# Fitting a helical minibinder to an Aha1-like domain

How can one small protein satisfy a surface that is both greasy and charged? This site mixes aromatic and aliphatic side chains with acids and bases, so a binder has to cover nonpolar patches without leaving polar groups stranded. The target is an Activator of Hsp90 ATPase homologue 1/2-like C-terminal domain-containing protein from Bacillales.

Target sequence: MIATLQAAPMGATATFERYYTQPVDKVWAMLTDNALLAKWFPELRAQDLSAGGSMIFNLADGSSIVMGIKDIKVNSVLEYVWGNDSVRFELSPDTDGTRLLLIESISAITSHTAKDLSGWHVCLDVIGALLDGEELRNRKTVWEQWFTEYTRLVEGFRFTRTNRG

Starting binder sequence: MSEEEEEEEEIDEEIEEFFEELEESYGKPDDEELKAEIKKYMRAIAKESRNFDHNVFSGYYAAFKLVYLEYLKRKRRRRR

This is the structural model for those sequences.
């Protein structure tokens, strides 16, 4: 499911919605357990999973970016800084599985936004495949296909915001 | 052209495209040394994504902005 974009004063909010067949604690572990994070986003690690704690992003030079946790409620909410933006995961039970929202607060819509949104879209596909014990093959091709769709979404959003007619 | 040479050319083209977009969005690096340093790390991320498990590929595309902004900030703290 493609994300939706909503206007914000200085940028936009992107909302991705997914339904996973696994229970909330298994989905939460995909977002917070460093061994599981490594399977879909190897640079990303939890350092201190508490209010005021941090995630870290490891760089190839051995240093790290520290990303502050803005909100956390075990099995329910994880929100942290992502450059000039933020990402927020919200989990809720849905039947025997989990409904996940990924909400990105985008400080400015730019010519890079469609690539960024496509990246997060495919990350959520990878998480789903890992939860199902499967493998998402041809991920670059999958990303390129979604990039076409997200380019259209972002351009349509920018046109609507600038068009008075 | 060998598969390795074709892959390296694709990575270089992607990095240039991402870099141009990020420059437009967040400002240009002040000098060619900083610009080259940022590209070096973006290239390393892209190569790692393609050399490791396909499971991690999509994460790199979400991360390029994060890396770009971090190194611009580090310019302000760099020592002479």
């Amino acid at each position: 499911m493609i994300a939706t974009l909503q206007a914000a004063p200085m940028g936009a909010t992107a909302t991705f919605e997914r339904y996973y067949t696994q229970p909330v604690d298994k989905v939460w572990a995909m977002l917070t357990d460093n061994a599981l994070l490594a399977k879909w986003f190897p640079e990303l690690r939890a350092q201190d999973l508490s209010a005021g704690g941090s995630m870290i992003f490891n760089l190839a030079d051995g240093s790290s970016i520290v990303m502050g946790i803005k909100d956390i409620k075990v099995n329910s909410v994880l929100e942290y800084v992502w450059g000039n933006d933020s990402v927020r995961f919200e989990l809720s039970p849905d039947t025997d599985g989990t409904r996940l929202l990924l909400i990105e607060s985008i400080s400015a819509i730019t010519s890079h936004t469609a690539k960024d949104l496509s990246g997060w879209h495919v990350c959520l596909d990878v998480i789903g495949a890992l939860l199902d014990g499967e493998e998402l093959r041809n991920r670059k091709t999958v990303w390129e296909q979604w990039f076409t769709e997200y380019t259209r979404l972002v351009e349509g959003f920018r046109f609507t915001r600038t068009n008075r007619g | 052209m060998s598969e390795e040479e074709e892959e390296e050319e694709e990575i270089d083209e992607e990095i240039e495209e991402f870099f141009e977009e990020l420059e437009e969005s967040y400002g240009k690096p002040d000098d060619e040394e900083l610009k080259a340093e940022i590209k070096k790390y973006m290239r390393a991320i892209a190569k790692e994504s393609r050399n490791f498990d396909h499971n991690v590929f999509s994460g790199y595309y979400a991360a390029f902005k994060l890396v770009y902004l971090e190194y611009l900030k580090r310019k302000r703290r760099r020592r002479r």

All structures and binding effects here are computed, not measured. The 80-residue binder meets the target with three helices and the loop between helices 2 and 3. Every replacement is in the binder, and each mutant is made from and compared with the baseline, the best design so far.

## The helices and the target's Leu59–Ser63 region

What does Y71R do in helix 3? Predicted affinity stays about the same. Tyr71 rests against the target's Leu59 and hydrogen-bonds to its Asp61, whereas arginine only grazes those residues and Ser63. A positive charge near an aspartate does not guarantee a salt bridge, and none forms here. The baseline is kept.

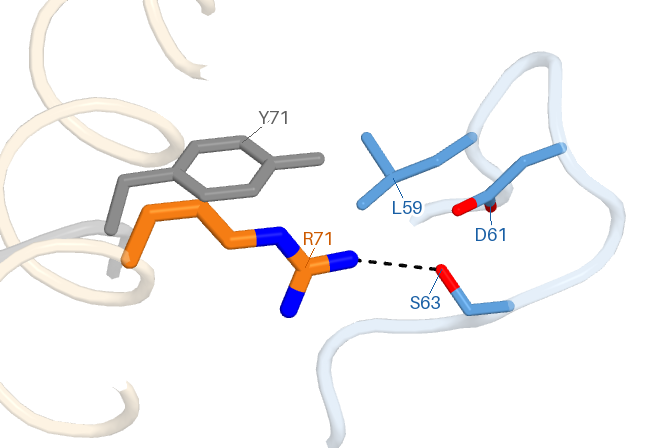
Y71R beside the target's Leu59, Asp61 and Ser63, with the old side chain gray, the new one orange and target residues blue. Here and below, any dashes link polar atoms that lie close in one sampled model; only those that persist from model to model count as bonds in the text.

Does removing a hydroxyl in helix 2, through Y41F, matter? The modelled interaction holds steady. Tyr41 lies against the target's Asp61, and phenylalanine keeps that contact while also reaching Ala60. The ring alone seems sufficient in this setting, but the replacement is not adopted.

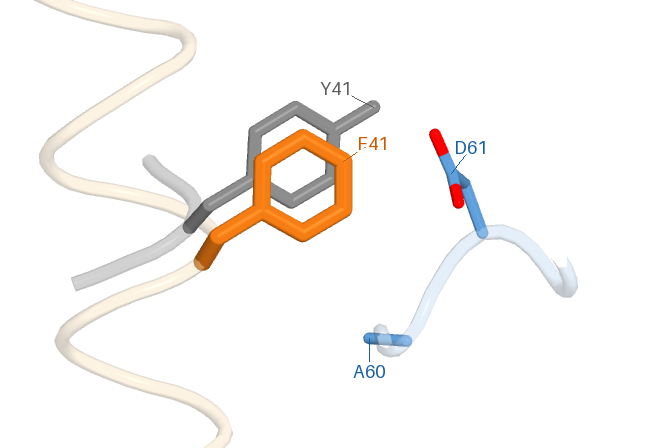
Y41F with the target's Ala60 and Asp61.

What happens when L22I, Y26D, E48Q and L69P arrive together? Predicted affinity decreases sharply, and the mutant is discarded. The model cannot place it reliably on the target. In the baseline, Leu22 touches the target's His112, Tyr26 brushes Asn84 and Thr110, Glu48 sits near Glu43, and Leu69 covers Gly83 and Asn84. Proline lacks the amide hydrogen that a helix needs, so disruption of helix 3 is plausible, although no single replacement can be blamed.

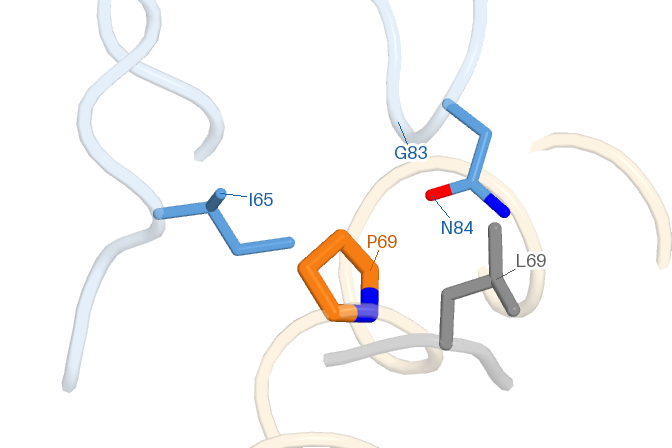
L69P, laid onto the earlier design's pose, near the target's Ile65, Gly83 and Asn84.

## The loop and its surroundings

How does the combination E14L, H54G, S58E and G59S fare? By the model, it is about as likely to bind as the baseline, which stays. Leu14 gives up a salt bridge to the target's Lys140, and Gly54 loses histidine's packing and backbone hydrogen bond to Arg139. In exchange, Glu58 reaches the target's Val122, Arg139 and Trp143 and hydrogen-bonds to the Lys140 backbone, while Ser59 settles against Phe41. The gains and losses may cancel.

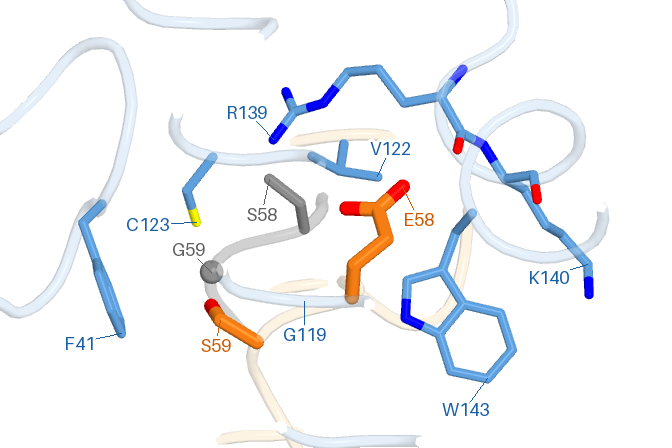
S58E and G59S among the target's Phe41, Val122, Arg139, Lys140 and Trp143.

What comes of a large ring in the loop, N55W? Predicted affinity is essentially unchanged, so Asn55 remains. Asparagine has a backbone hydrogen bond to the target's Arg139, which tryptophan only skims. Elsewhere, the binder's Lys65 gains a salt bridge to the target's Glu104. The added bulk finds no surface to cover.

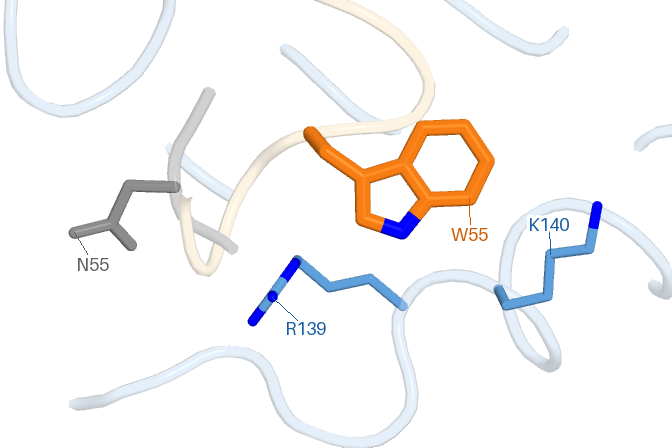
N55W near the target's Arg139 and Lys140, with the old binder laid onto the new pose.

## Helix 3 and the loop leading into it

Can one base stand in for another in R74K? The modelled interaction is about as strong as before. Arg74 forms a salt bridge with the target's Asp61 and a hydrogen bond with Ser63, while lysine makes no lasting contact. Those links may be worth little, or new packing by the binder's Tyr41, Val56 and Lys65 may compensate. Arginine is retained.

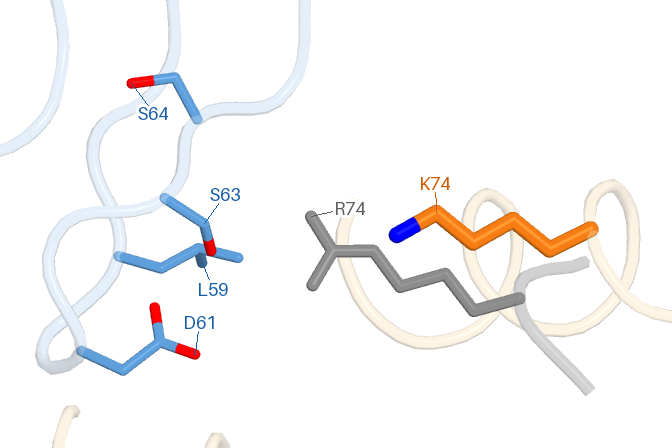
R74K with the target's Leu59, Asp61, Ser63 and Ser64.

What does A62S change in helix 3? Predicted affinity hardly moves, and the baseline stands. Ala62 sits against the target's Trp120 and makes a backbone hydrogen bond to Trp82. Serine instead packs against Trp82 and hydrogen-bonds to Asp116. A small polar group appears acceptable here, perhaps because it has a partner.

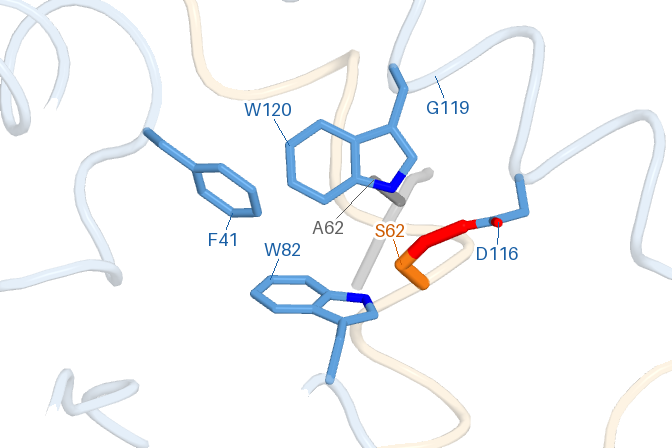
A62S among the target's Trp82, Asp116 and Trp120.

Does lengthening a loop side chain with V56L make a difference? The mutant is no more or less likely to bind, by the model. Valine and leucine both lean on the target's Pro42, and the extra carbon reaches no new partner. Val56 stays.

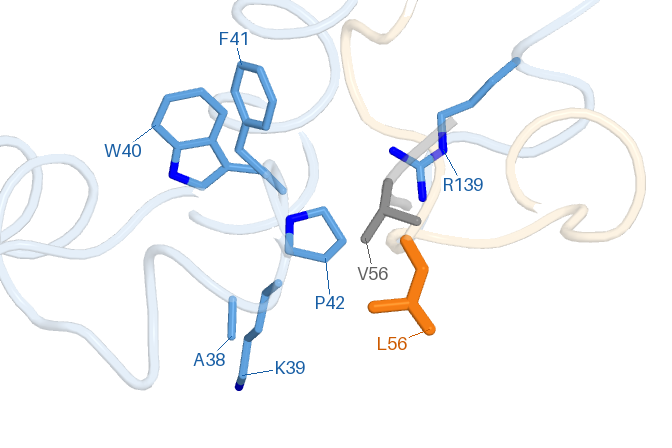
V56L beside the target's Trp40, Phe41 and Pro42.

## Helix 1 and the loop

What follows from removing a charge in helix 1 with E24N? Predicted affinity remains level. Glu24 only brushes the target's Ser111, and asparagine has no persistent contact, so this position seems peripheral. The baseline is unchanged.

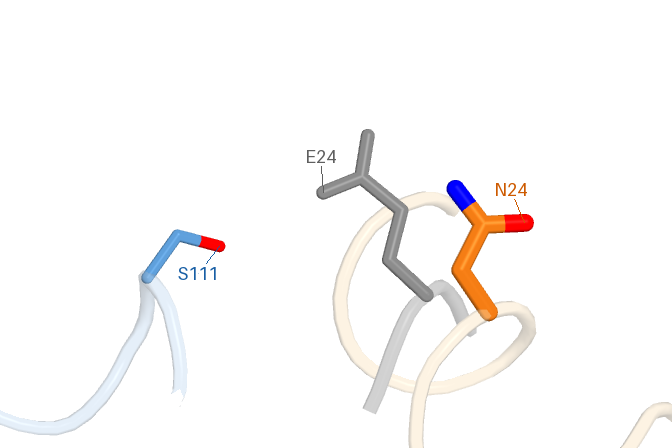
E24N near the target's Ser111.

What does adding a hydroxyl through F57Y do in the loop? Predicted affinity increases, and this mutant becomes the baseline. The binder's Phe57 lies against the target's Arg139 and Lys140, whereas tyrosine lies against Lys140 and Trp143. Elsewhere, the binder's Tyr41 gains contact with the target's Leu59, and Lys65 pairs with the target's Glu104. Both of those contacts also appear in mutants with no gain, so the ring's new seating is the likelier cause. Tyrosine may suit this mixed charged and aromatic patch, though no hydrogen bond from its hydroxyl is seen in this mutant.

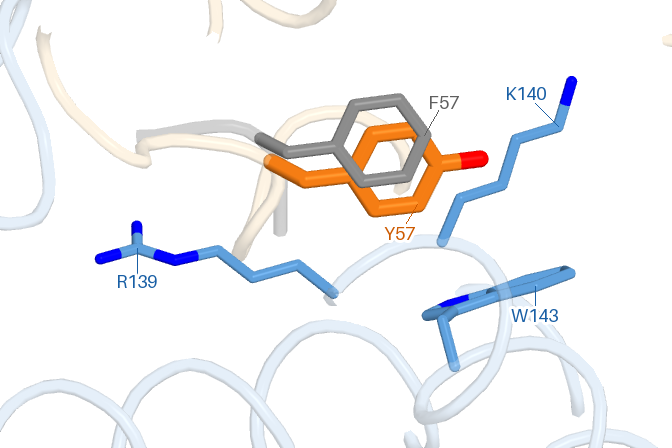
F57Y with the target's Arg139, Lys140 and Trp143.

## Contacts across the helices and loop

What is the joint effect of I45T, E48H, G59Q and L66Q? The modelled interaction gets much weaker, and the mutant is dropped. No trustworthy bound arrangement emerges. In the baseline, Ile45 touches the target's Phe57, Glu48 touches Pro42, and Gly59 lies lightly against Phe41, Gly119 and Cys123. Leu66 nestles among the target's Phe57, Ile65, Met67 and Trp82. Putting polar side chains at binder positions 45 and 66 probably spoils this nonpolar packing, but the individual effects cannot be separated.

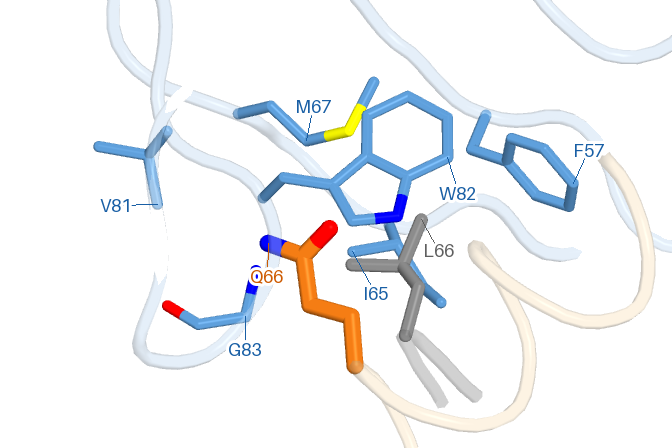
L66Q, laid onto the earlier design's pose, among the target's Phe57, Ile65, Met67 and Trp82.

How does helix 1 respond to S25T? Predicted affinity decreases, so serine stays. Ser25 touches the target's Thr110, and threonine loses that contact. The binder's Glu21 trades its salt bridge to the target's Lys115 for a hydrogen bond to Ser111. The binder's Tyr61 also loses a backbone hydrogen bond to the target's His112, and Asn55 loses its packing against Arg139. Threonine's branched side chain is less comfortable in a helix and may shift how the binder sits.

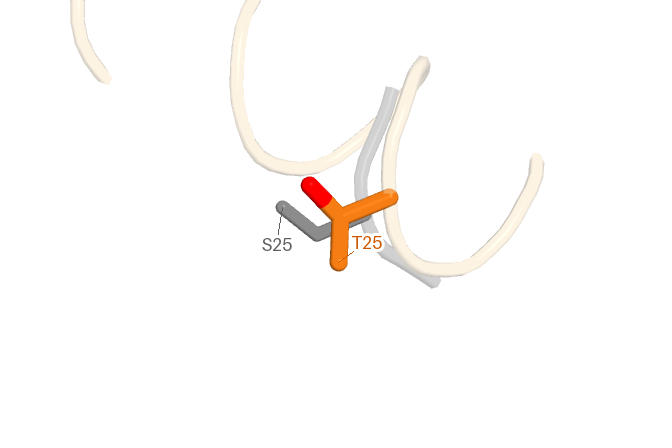
S25T, with the old binder laid onto the new pose and no target residue close enough to be drawn.

## The binder near the target's Trp40–Glu43 stretch

What does S58Y bring to the loop? The modelled interaction is about the same. In this baseline, Ser58 hydrogen-bonds to the backbone of the target's Trp40 and touches Val122. Tyrosine gives up the hydrogen bond but packs against Trp40, Val122 and Cys123. The exchange looks even, and serine is kept.

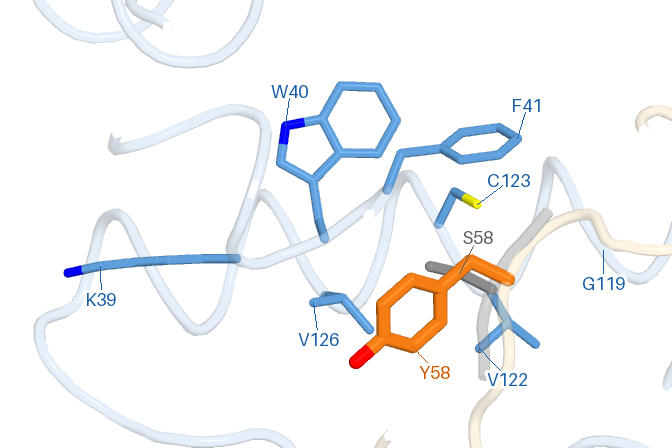
S58Y among the target's Trp40, Val122 and Cys123.

What happens when E48R reverses a charge in helix 2? The binder is more likely to bind, by the model, and the replacement joins the baseline. Arginine keeps glutamate's contact with the target's Pro42 and adds a salt bridge to Glu43. The binder's Tyr57 now hydrogen-bonds to Glu43 too, although Tyr61 loses its packing against the target's His112. Since Glu48 sits close to that same acid in the starting design, charge complementarity is a reasonable explanation.

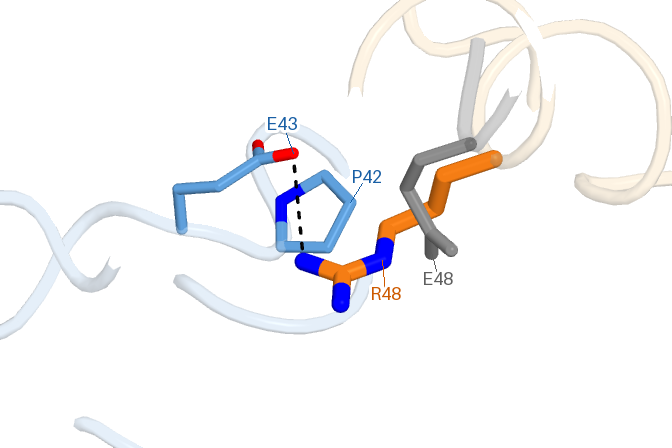
E48R with the target's Pro42 and Glu43.

## The loop and the target's Asp116–Cys123 helix

How do E10L, L22A, G59N and V67I perform together? The modelled interaction gets stronger, and all four are carried forward. Where Gly59 makes only glancing contacts, Asn59 packs against the target's Phe41 and Gly119 and hydrogen-bonds to the Asp116 backbone. Ile67 rests on the target's Leu59, which valine merely grazes. Position 10 has no regular contact either way, and Ala22 gives up leucine's contact with the target's His112.

Helix 1 also adjusts: Glu21 loses its salt bridge to the target's Lys115 but gains packing on Thr110 and hydrogen bonding to Ser111, while Phe18 leaves Lys115 and Ser25 leaves Thr110. Better filling by Asn59 and Ile67 could explain the gain, but neither is tested alone.

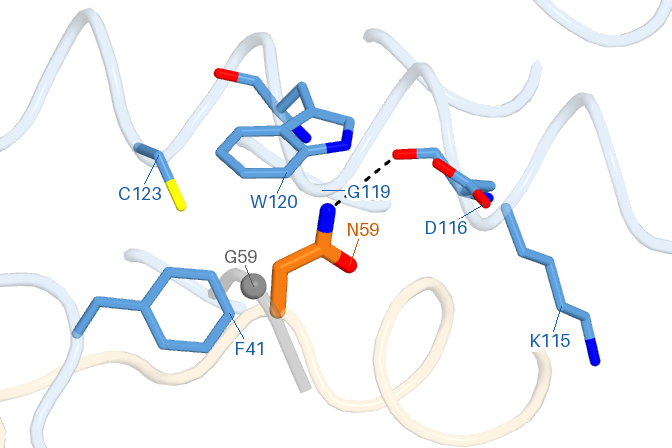
G59N among the target's Phe41, Asp116, Gly119 and Trp120.

What does S58E do by itself on this baseline? Predicted affinity decreases, and Ser58 is retained. Serine now touches the target's Pro42 and hydrogen-bonds to Glu43, whereas glutamate contacts Trp143 instead. The binder's Asn59 gains contact with the target's Cys123 but loses its hydrogen bond to Asp116. The binder's Arg48 and Tyr57 also lose packing against Glu43 and Arg139, respectively. The earlier mutant containing S58E shows no net change, so the cost may depend on context: here there is a polar network around the target's Glu43 to disturb.

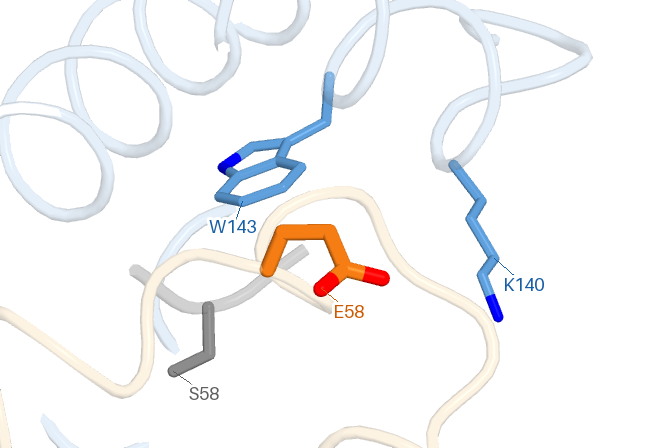
S58E near the target's Lys140 and Trp143, with the old binder laid onto the new pose.

## What the target asks of a binder

The best design carries E10L, L22A, E48R, F57Y, G59N and V67I. Its predicted affinity is far higher than that of the starting binder, and the model places it on the target with confidence.

Final binder sequence: MSEEEEEEELIDEEIEEFFEEAEESYGKPDDEELKAEIKKYMRAIAKRSRNFDHNVYSNYYAAFKLIYLEYLKRKRRRRR

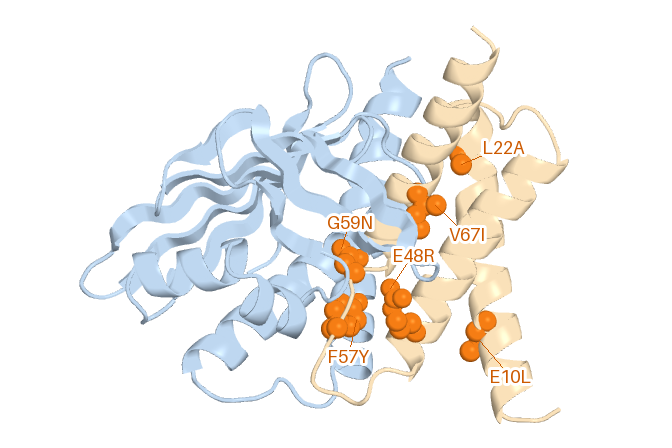
The final complex, with the target pale blue, the binder pale orange and side chains that differ from the start as orange spheres.

The predictions favor a nonpolar center with matched polar groups around it. In helix 3, Leu66 covers the target's Phe57, Ile65, Met67 and Trp82, supported by Ala63, Ile67 and Leu69, and by Ile45 from helix 2. A small residue at binder position 62 fits against the target's tryptophans. The binder's Tyr61 spans the target's His112, Lys115 and Trp143, and Lys65 pairs with the target's Asp85, Glu104 and Asp116.

The clearest single preferences are tyrosine at binder position 57, by the target's Arg139, and arginine at position 48, facing Glu43. Serine suits positions 25 and 58, while Asn59 and Ile67 are favored as part of a group. Positions 24, 41, 55, 56, 71 and 74 tolerate the replacements tried, with no predicted benefit.

The predictions argue against threonine at binder position 25 and against glutamate at 58 once the network around the target's Glu43 is in place. Less directly, they caution against proline within helix 3 and polar side chains at binder positions 45 and 66.